Reading the interface between a minibinder and a Fur family regulator

The surface this minibinder covers on its target, a Fur family transcriptional regulator, is mostly helical, with strands and a loop along one side. It mixes hydrophobic side chains with charged and polar ones.

Target sequence: MVMIMSIKLTKQRQEILDLIQASEGHMTADQIHTKLKEGDVSIGIATVYRNLNVLYNEKLINRVRHPELGFIYDKNLHDHYHFRCRECNRIEDVELDYRKELHQLVEEELGCLVLDHDITFEGICKDCLAKSNQK

Starting binder, 87 residues: MTAQERSDAFLDLADYMPDRLVEAMASDFGMTPGVFFKYLLERLPKSDKALNLLVQTVEAYQREGSVNSPRVQRLRRLHYKEVKKLQ

Backbone model:
Amino acid sequence: MVMIMSIKLTKQRQEILDLIQASEGHMTADQIHTKLKEGDVSIGIATVYRNLNVLYNEKLINRVRHPELGFIYDKNLHDHYHFRCRECNRIEDVELDYRKELHQLVEEELGCLVLDHDITFEGICKDCLAKSNQK
Amino acid sequence: MTAQERSDAFLDLADYMPDRLVEAMASDFGMTPGVFFKYLLERLPKSDKALNLLVQTVEAYQREGSVNSPRVQRLRRLHYKEVKKLQ
């Protein structure tokens, strides 16, 4: 039994998980790495990325694809959609119910089996809209 | 190797890639490290040659200690070219 090895990997992984859970928002792997260094946790970026993949596969965190930033990691485990502001690039959770009925539409058109989907809305966030409306 | 086995091998290799090498290789692609890792995860499962070039680059860096050594630079260039062929 490799108990000592498991404890070491769990410690690094726990530090990353704790950071994500304490976060106010979504973070990239690069942002997570930067914040760990600021907190005097010395873990290389490649090791951060590997542990993020383990945490995601173990269902302890979620992630969303971002066309420019790679993966964005999320403490919320519920399947839900996202919104990206095109002005400031922030990601927000959208409280719409998962629309599983979209699978049937795609299956009917393509003759396939759909296993999953996600949606990221793009637009202008509340704060950026407020700026454009200022006088 | 299967695509899954290549993916697992790539992720296992991550523990042997120090930040200086990662930053240099990501820069070869015009990417940050995080974007670079996602890009590789999507492409390395498709090619033994691309994976093997990454392994060789890491091994050369371990021996020579510099991203700028002639052998490391050559392997970085070969790796870049091979990965860019993948879709």

The target's I45, A46, Y49 and R50 offer a helical face to binder residues L11 and A14 in helix 1, V22 in helix 2, and P33 and F37 in helix 3. Target D30, H33 and T47 provide hydrogen bonds, while the target stretch from R65 to F71 meets helix 3.

Each candidate makes one mutation in the template, meaning the best binder so far. All structures and binding effects here are computed estimates that still need confirming by experiment.

1. Compared with the template, the binder carrying E42->K shows a predicted loss of affinity. Binder E42, in helix 3, lies just within reach of target R65. The variant has no reliable modelled pose, but placing a positive lysine near a positive arginine plausibly turns attraction into repulsion.

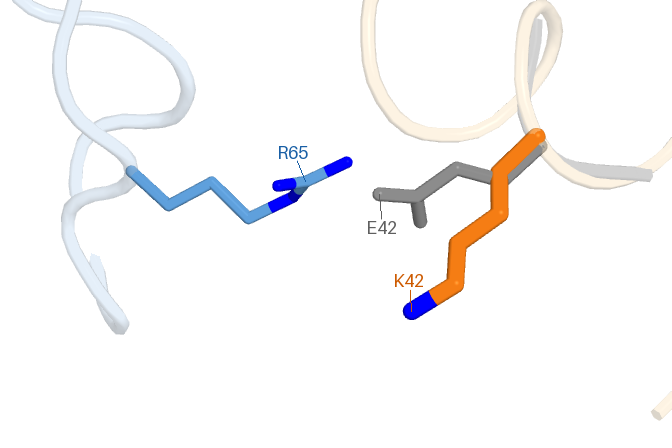
E42->K overlaid on the template's pose near target R65, with the old side chain gray, the new one orange and target residues blue. These views use one predicted model apiece and draw its polar contacts as dashes; a bond that most other predictions lack is treated as absent in the text.

2. For the T32->R variant, the interface is predicted to bind worse. Binder T32 sits in the loop before helix 3 and hydrogen bonds to target D30. Arginine might seem a natural partner for aspartate, yet no dependable complex emerges. It may be too long for such a close contact.

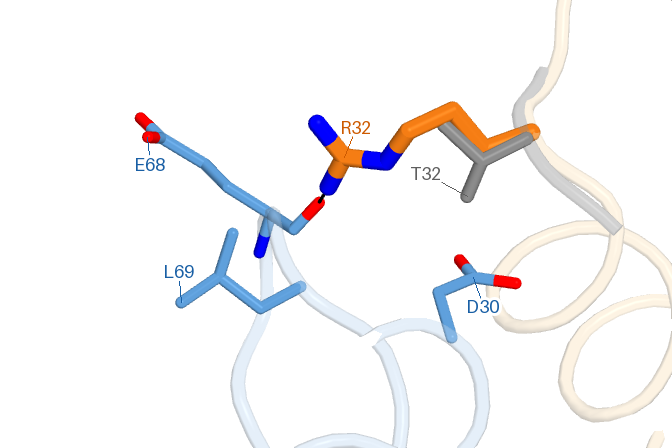
T32->R with target D30, E68 and L69.

3. Within the binder, the T32->S change decreases computed affinity. Serine keeps a hydroxyl that could meet target D30, but the binder's placement becomes uncertain. Threonine's extra methyl group may help hold the loop and its hydroxyl in position.

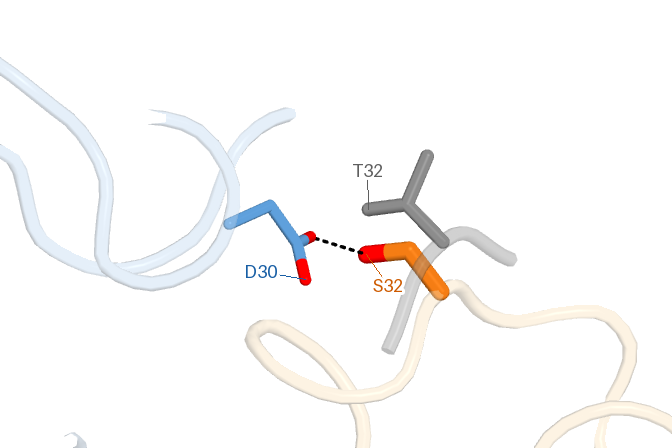
T32->S beside target D30.

4. Here V22->F lowers predicted binding. Binder V22, in helix 2, rests against target I45. Phenylalanine is also hydrophobic but much larger, so crowding is a likely explanation, although its contacts cannot be assigned with confidence.

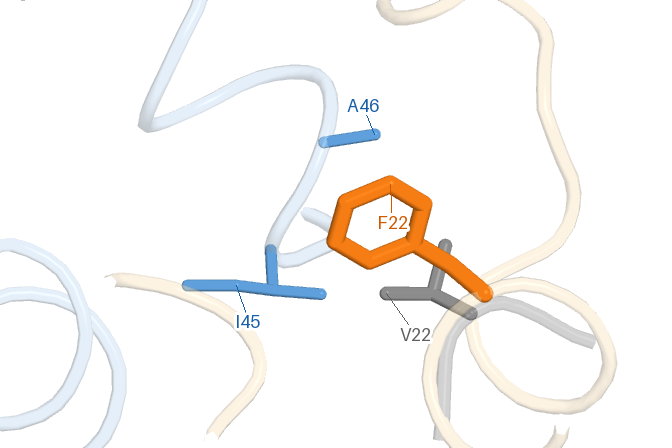
V22->F overlaid on the template's pose, with target I45 and A46.

5. With F37->S installed, the design is expected to be an inferior binder. Binder F37 reaches from helix 3 to target I45, A46 and Y49. A small, polar serine probably leaves that hydrophobic patch poorly covered, and the variant finds no convincing pose.

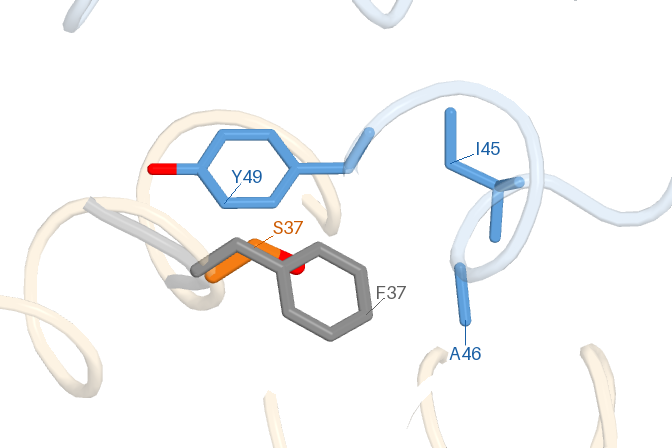
F37->S overlaid on the template's pose, with target I45, A46 and Y49.

6. Under M17->L, modelled affinity moves downward. Binder M17 lies in the loop between helices 1 and 2 and only grazes target A46. So light a contact does little to explain the loss, and the variant's pose is too uncertain to help.

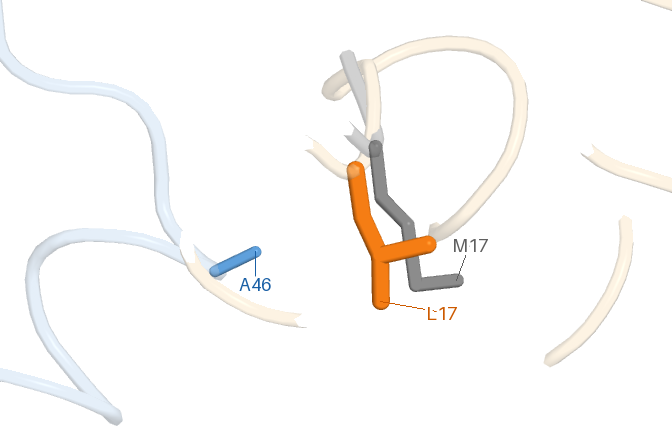
M17->L overlaid on the template's pose, beside target A46.

7. Relative to the template, the binder carrying D15->E loses predicted affinity. Binder D15, in helix 1, hydrogen bonds to target T47 and forms a salt bridge with target R50. Glutamate preserves the charge but yields no trustworthy pose. Its extra methylene may push the carboxylate beyond the spot where it can serve both partners.

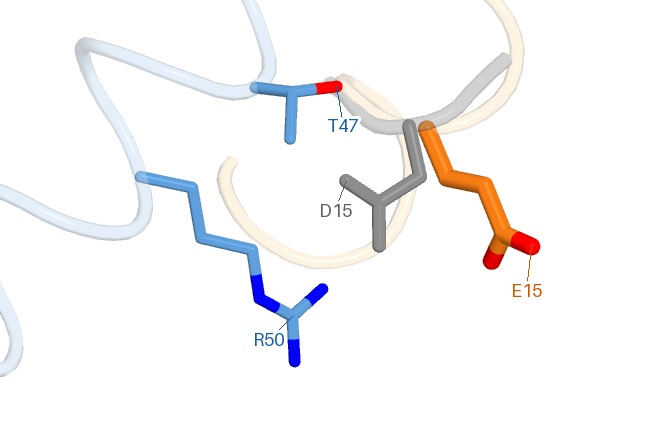
D15->E overlaid on the template's pose, with target T47 and R50.

8. For the K38->Q variant, the modelled interface binds better. Binder K38, in helix 3, lies against target R65, G70 and F71, bringing its positive charge close to the arginine's. Neutral glutamine keeps the packing with G70 and F71, while binder E42 gains a salt bridge to target R65. Trading repulsion for attraction probably accounts for the gain. This candidate replaces the starting design as the template.

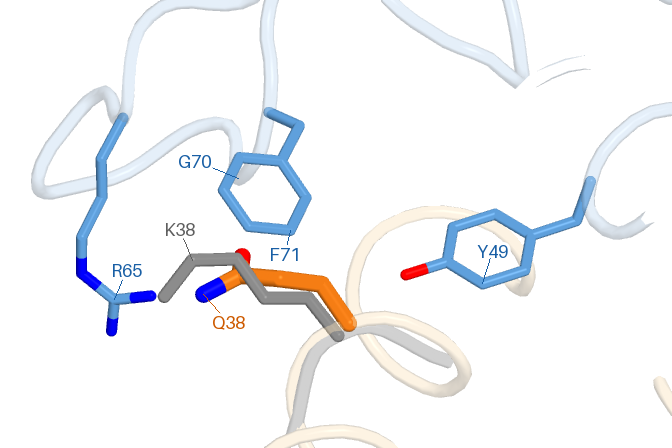
K38->Q with target Y49, R65, G70 and F71.

9. The L41->A change increases the binder's predicted affinity. Binder L41, in helix 3, presses against target Y49, which alanine only brushes. Elsewhere, a hydrogen bond from binder D19 to target H33, seen in the starting design, reappears. The smaller side chain may let the binder settle more comfortably, though the local contacts alone do not explain the gain. The template now carries K38->Q and L41->A.

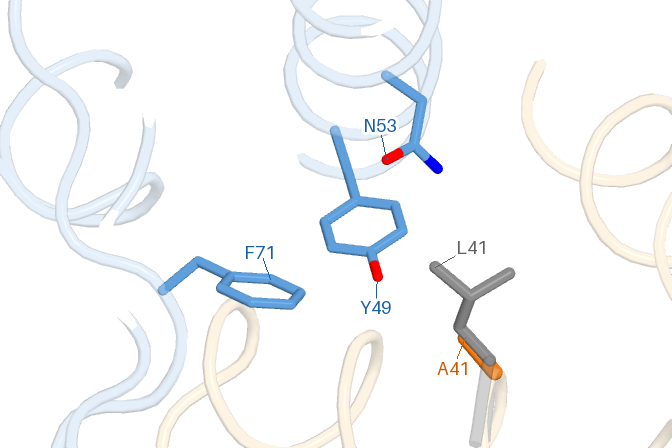
L41->A with target Y49, N53 and F71.

10. Here D19->V sharply lowers computed binding. Binder D19, in helix 2, sits against target G44 and hydrogen bonds to target H33 and the backbone of I45. Valine's side chain can form neither bond, which may be why no clear binding arrangement remains.

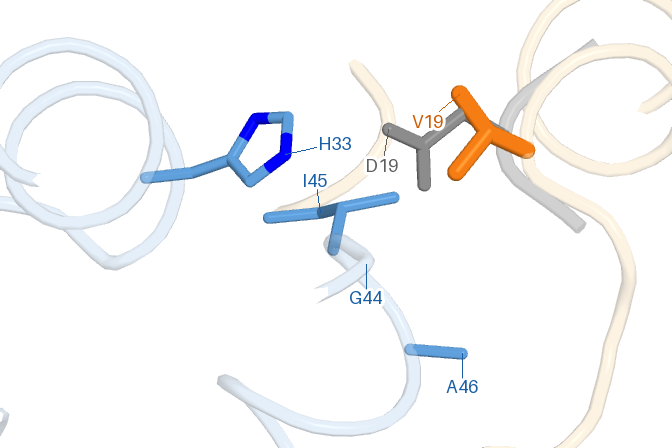
D19->V overlaid on the template's pose, with target H33, G44, I45 and A46.

11. With A14->E installed, the design is predicted to be a far inferior binder. Binder A14 tucks its methyl group from helix 1 against target A46 and R50. Glutamate could in principle pair with the arginine, but no reliable pose results. The space seems too tight for a long, charged side chain.

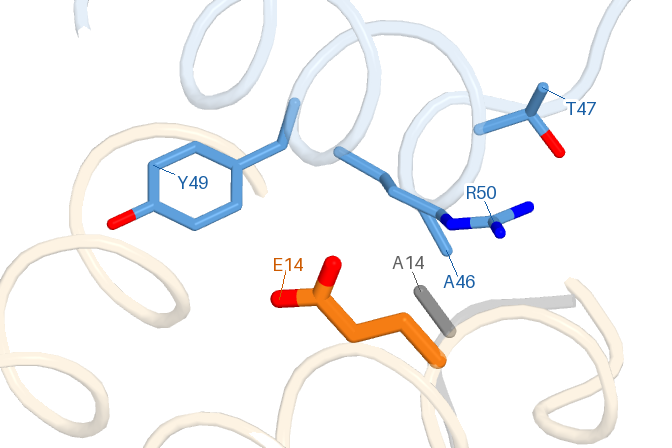
A14->E with target A46, T47, Y49 and R50.

12. Under A14->T, predicted affinity hardly moves. Threonine touches target A46 and R50 more lightly than alanine does. Binder D15 takes over from L11 in packing against target R50, and binder D19 loses its hydrogen bond to target H33. The interface appears to absorb a modest increase in size without benefit, and the template keeps alanine.

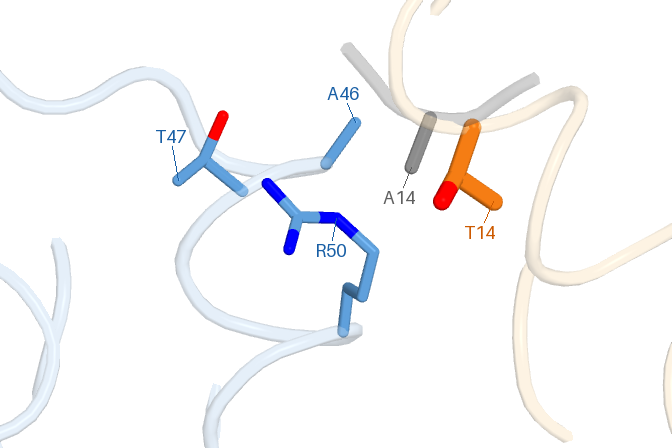
A14->T with target A46, T47 and R50.

13. Compared with the template, the binder carrying D19->W shows a large loss of computed affinity. A bulky ring replaces the compact carboxylate that engages target H33 and the I45 backbone. The resulting pose is uncertain, but lost hydrogen bonds are a likely cause, perhaps compounded by crowding near target G44.

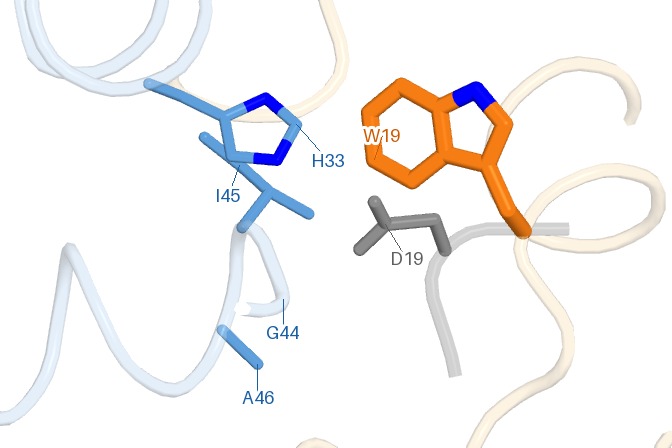
D19->W with target H33, G44, I45 and A46.

14. For the A14->Q variant, the interface is expected to bind much worse. Glutamine retains alanine's contacts with target A46 and R50 and also reaches Y49. Meanwhile binder L11 shifts from target Y49 to N53, and binder D19 loses its bond to target H33. Since neutral glutamine and charged glutamate both fare badly, length looks like the shared problem.

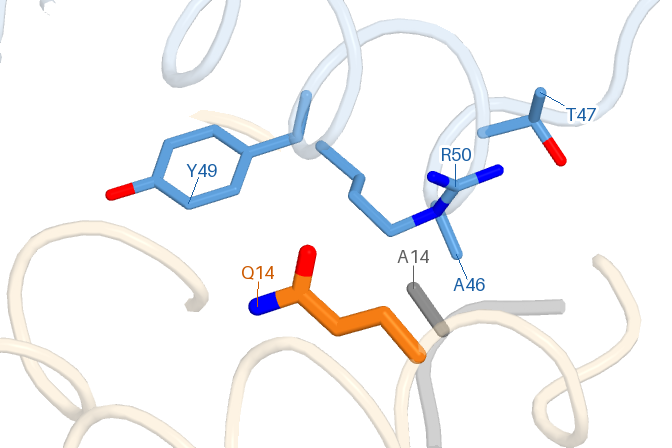
A14->Q with target A46, T47, Y49 and R50.

15. Within the binder, V22->L greatly decreases predicted affinity. Leucine is just one carbon larger than the valine that meets target I45, yet the binder can no longer be placed reliably. Together with the phenylalanine result, this suggests a snug space suited to valine's short, branched shape.

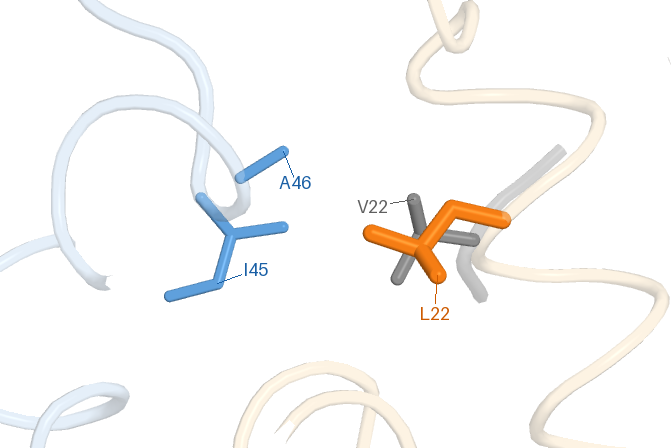
V22->L with target I45 and A46.

16. Here M17->L, now made in the updated template, lowers modelled binding. Leucine rests against target A46, which methionine merely skims, so the interface contacts do not explain the loss. With the same result in both backgrounds, one possibility is that flexible methionine better suits the binder's own loop.

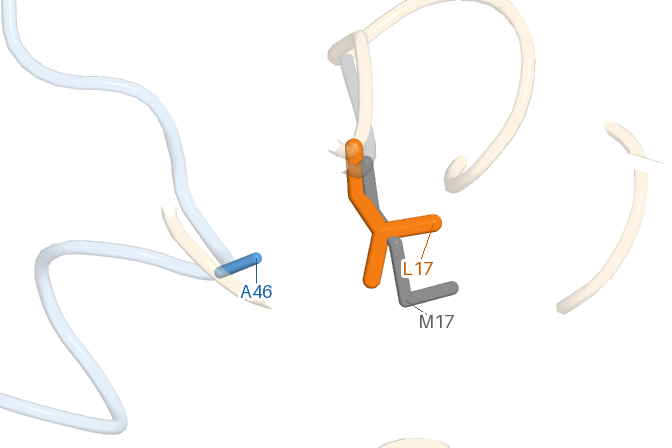
M17->L beside target A46.

17. With Q38->S installed, the design is predicted to be a roughly equivalent binder. In the current template, binder Q38 lies against target G70 and F71 and hydrogen bonds to the F71 backbone. Serine makes only glancing contact with target Y49, G70 and F71. This suggests that removing lysine's charge matters more than glutamine's particular contacts. The template keeps Q38.

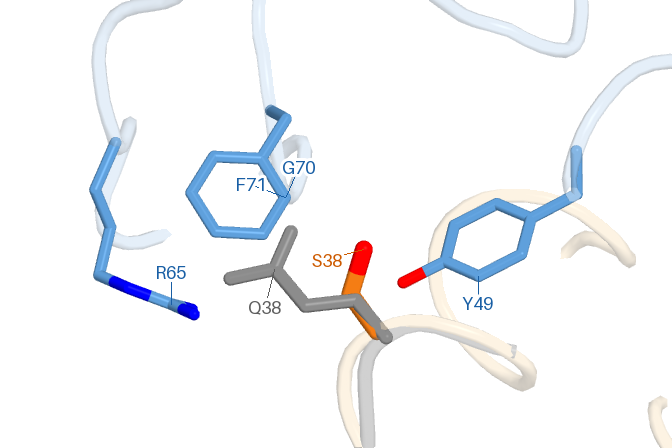
Q38->S with target Y49, R65, G70 and F71.

18. Under D19->L, computed affinity moves steeply downward. Leucine resembles aspartate in outline, but its side chain cannot hydrogen bond to target H33 or the I45 backbone, and the pose is left unresolved. Hydrophobic replacements of very different sizes all fare badly here, which points to the missing carboxylate.

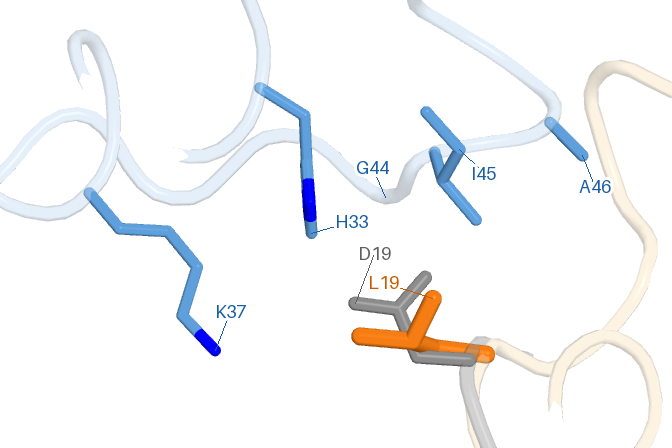
D19->L overlaid on the template's pose, with target H33, K37, G44, I45 and A46.

19. Compared with the template, the binder carrying F37->L shows a large gain in predicted affinity. In this template, binder F37 contacts target A46 and Y49 but no longer packs against I45. Leucine covers I45 as well, and binder Q38 gains contact with target Y49. Given the earlier loss with serine, the site seems to need hydrophobic bulk, with leucine fitting more readily than a rigid ring. This candidate becomes the template.

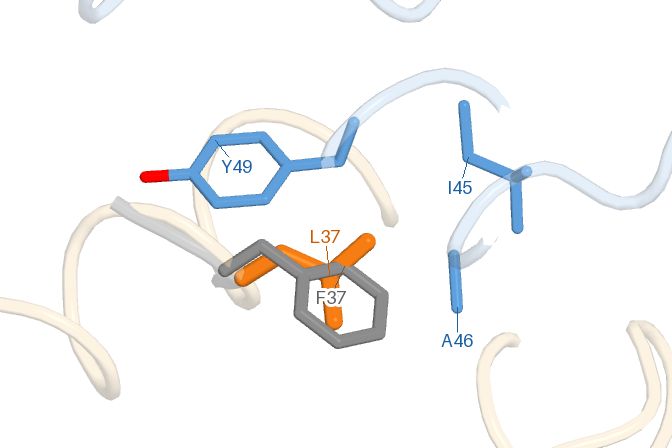
F37->L with target I45, A46 and Y49.

The best design overall combines F37->L, K38->Q and L41->A, all in helix 3. It is predicted to bind far better than the starting design, and its interface is modelled with confidence.

Final sequence: MTAQERSDAFLDLADYMPDRLVEAMASDFGMTPGVFLQYLAERLPKSDKALNLLVQTVEAYQREGSVNSPRVQRLRRLHYKEVKKLQ

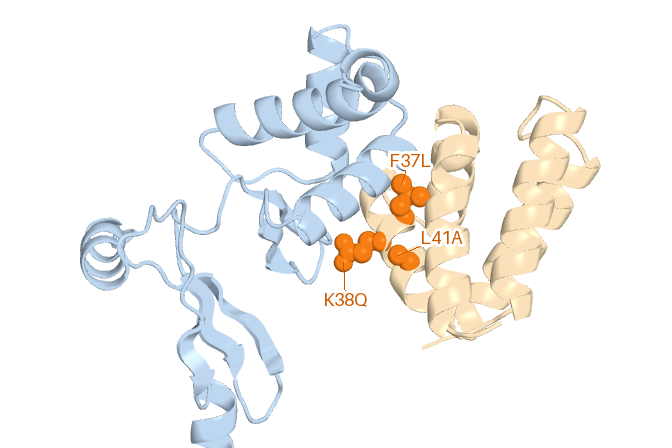
The whole final complex, with the target pale blue, the binder pale orange and the mutated side chains L37, Q38 and A41 as orange spheres.

For this target, the predictions favor compact hydrophobic side chains over its I45, A46 and Y49. On the binder, that means leucine at 37, valine at 22 and alanine at 14 and 41, with A41 resting against target Y49 in the final model. Threonine is tolerated at 14. Binder L11 and P33 add to this packing, and V35 meets target L69, although none of these positions is varied.

Around that patch, the predictions favor short polar groups with the appropriate reach. Binder D19 serves target H33 and the I45 backbone, binder D15 serves target T47 and R50, and binder T32 joins the backbone of G34 in bonding to target D30. Near target R65, the preferred binder arrangement is glutamate at 42 with a neutral residue, glutamine or serine, at 38.

The choices to avoid, by the same predictions, are lysine at binder positions 38 and 42, hydrophobic replacements at 19, long side chains at 14, extra bulk at 22 and a small polar residue at 37. Even conservative mutations deserve care, since D15->E, M17->L, V22->L and T32->S all cost predicted affinity on a surface that appears to read shape as closely as chemistry.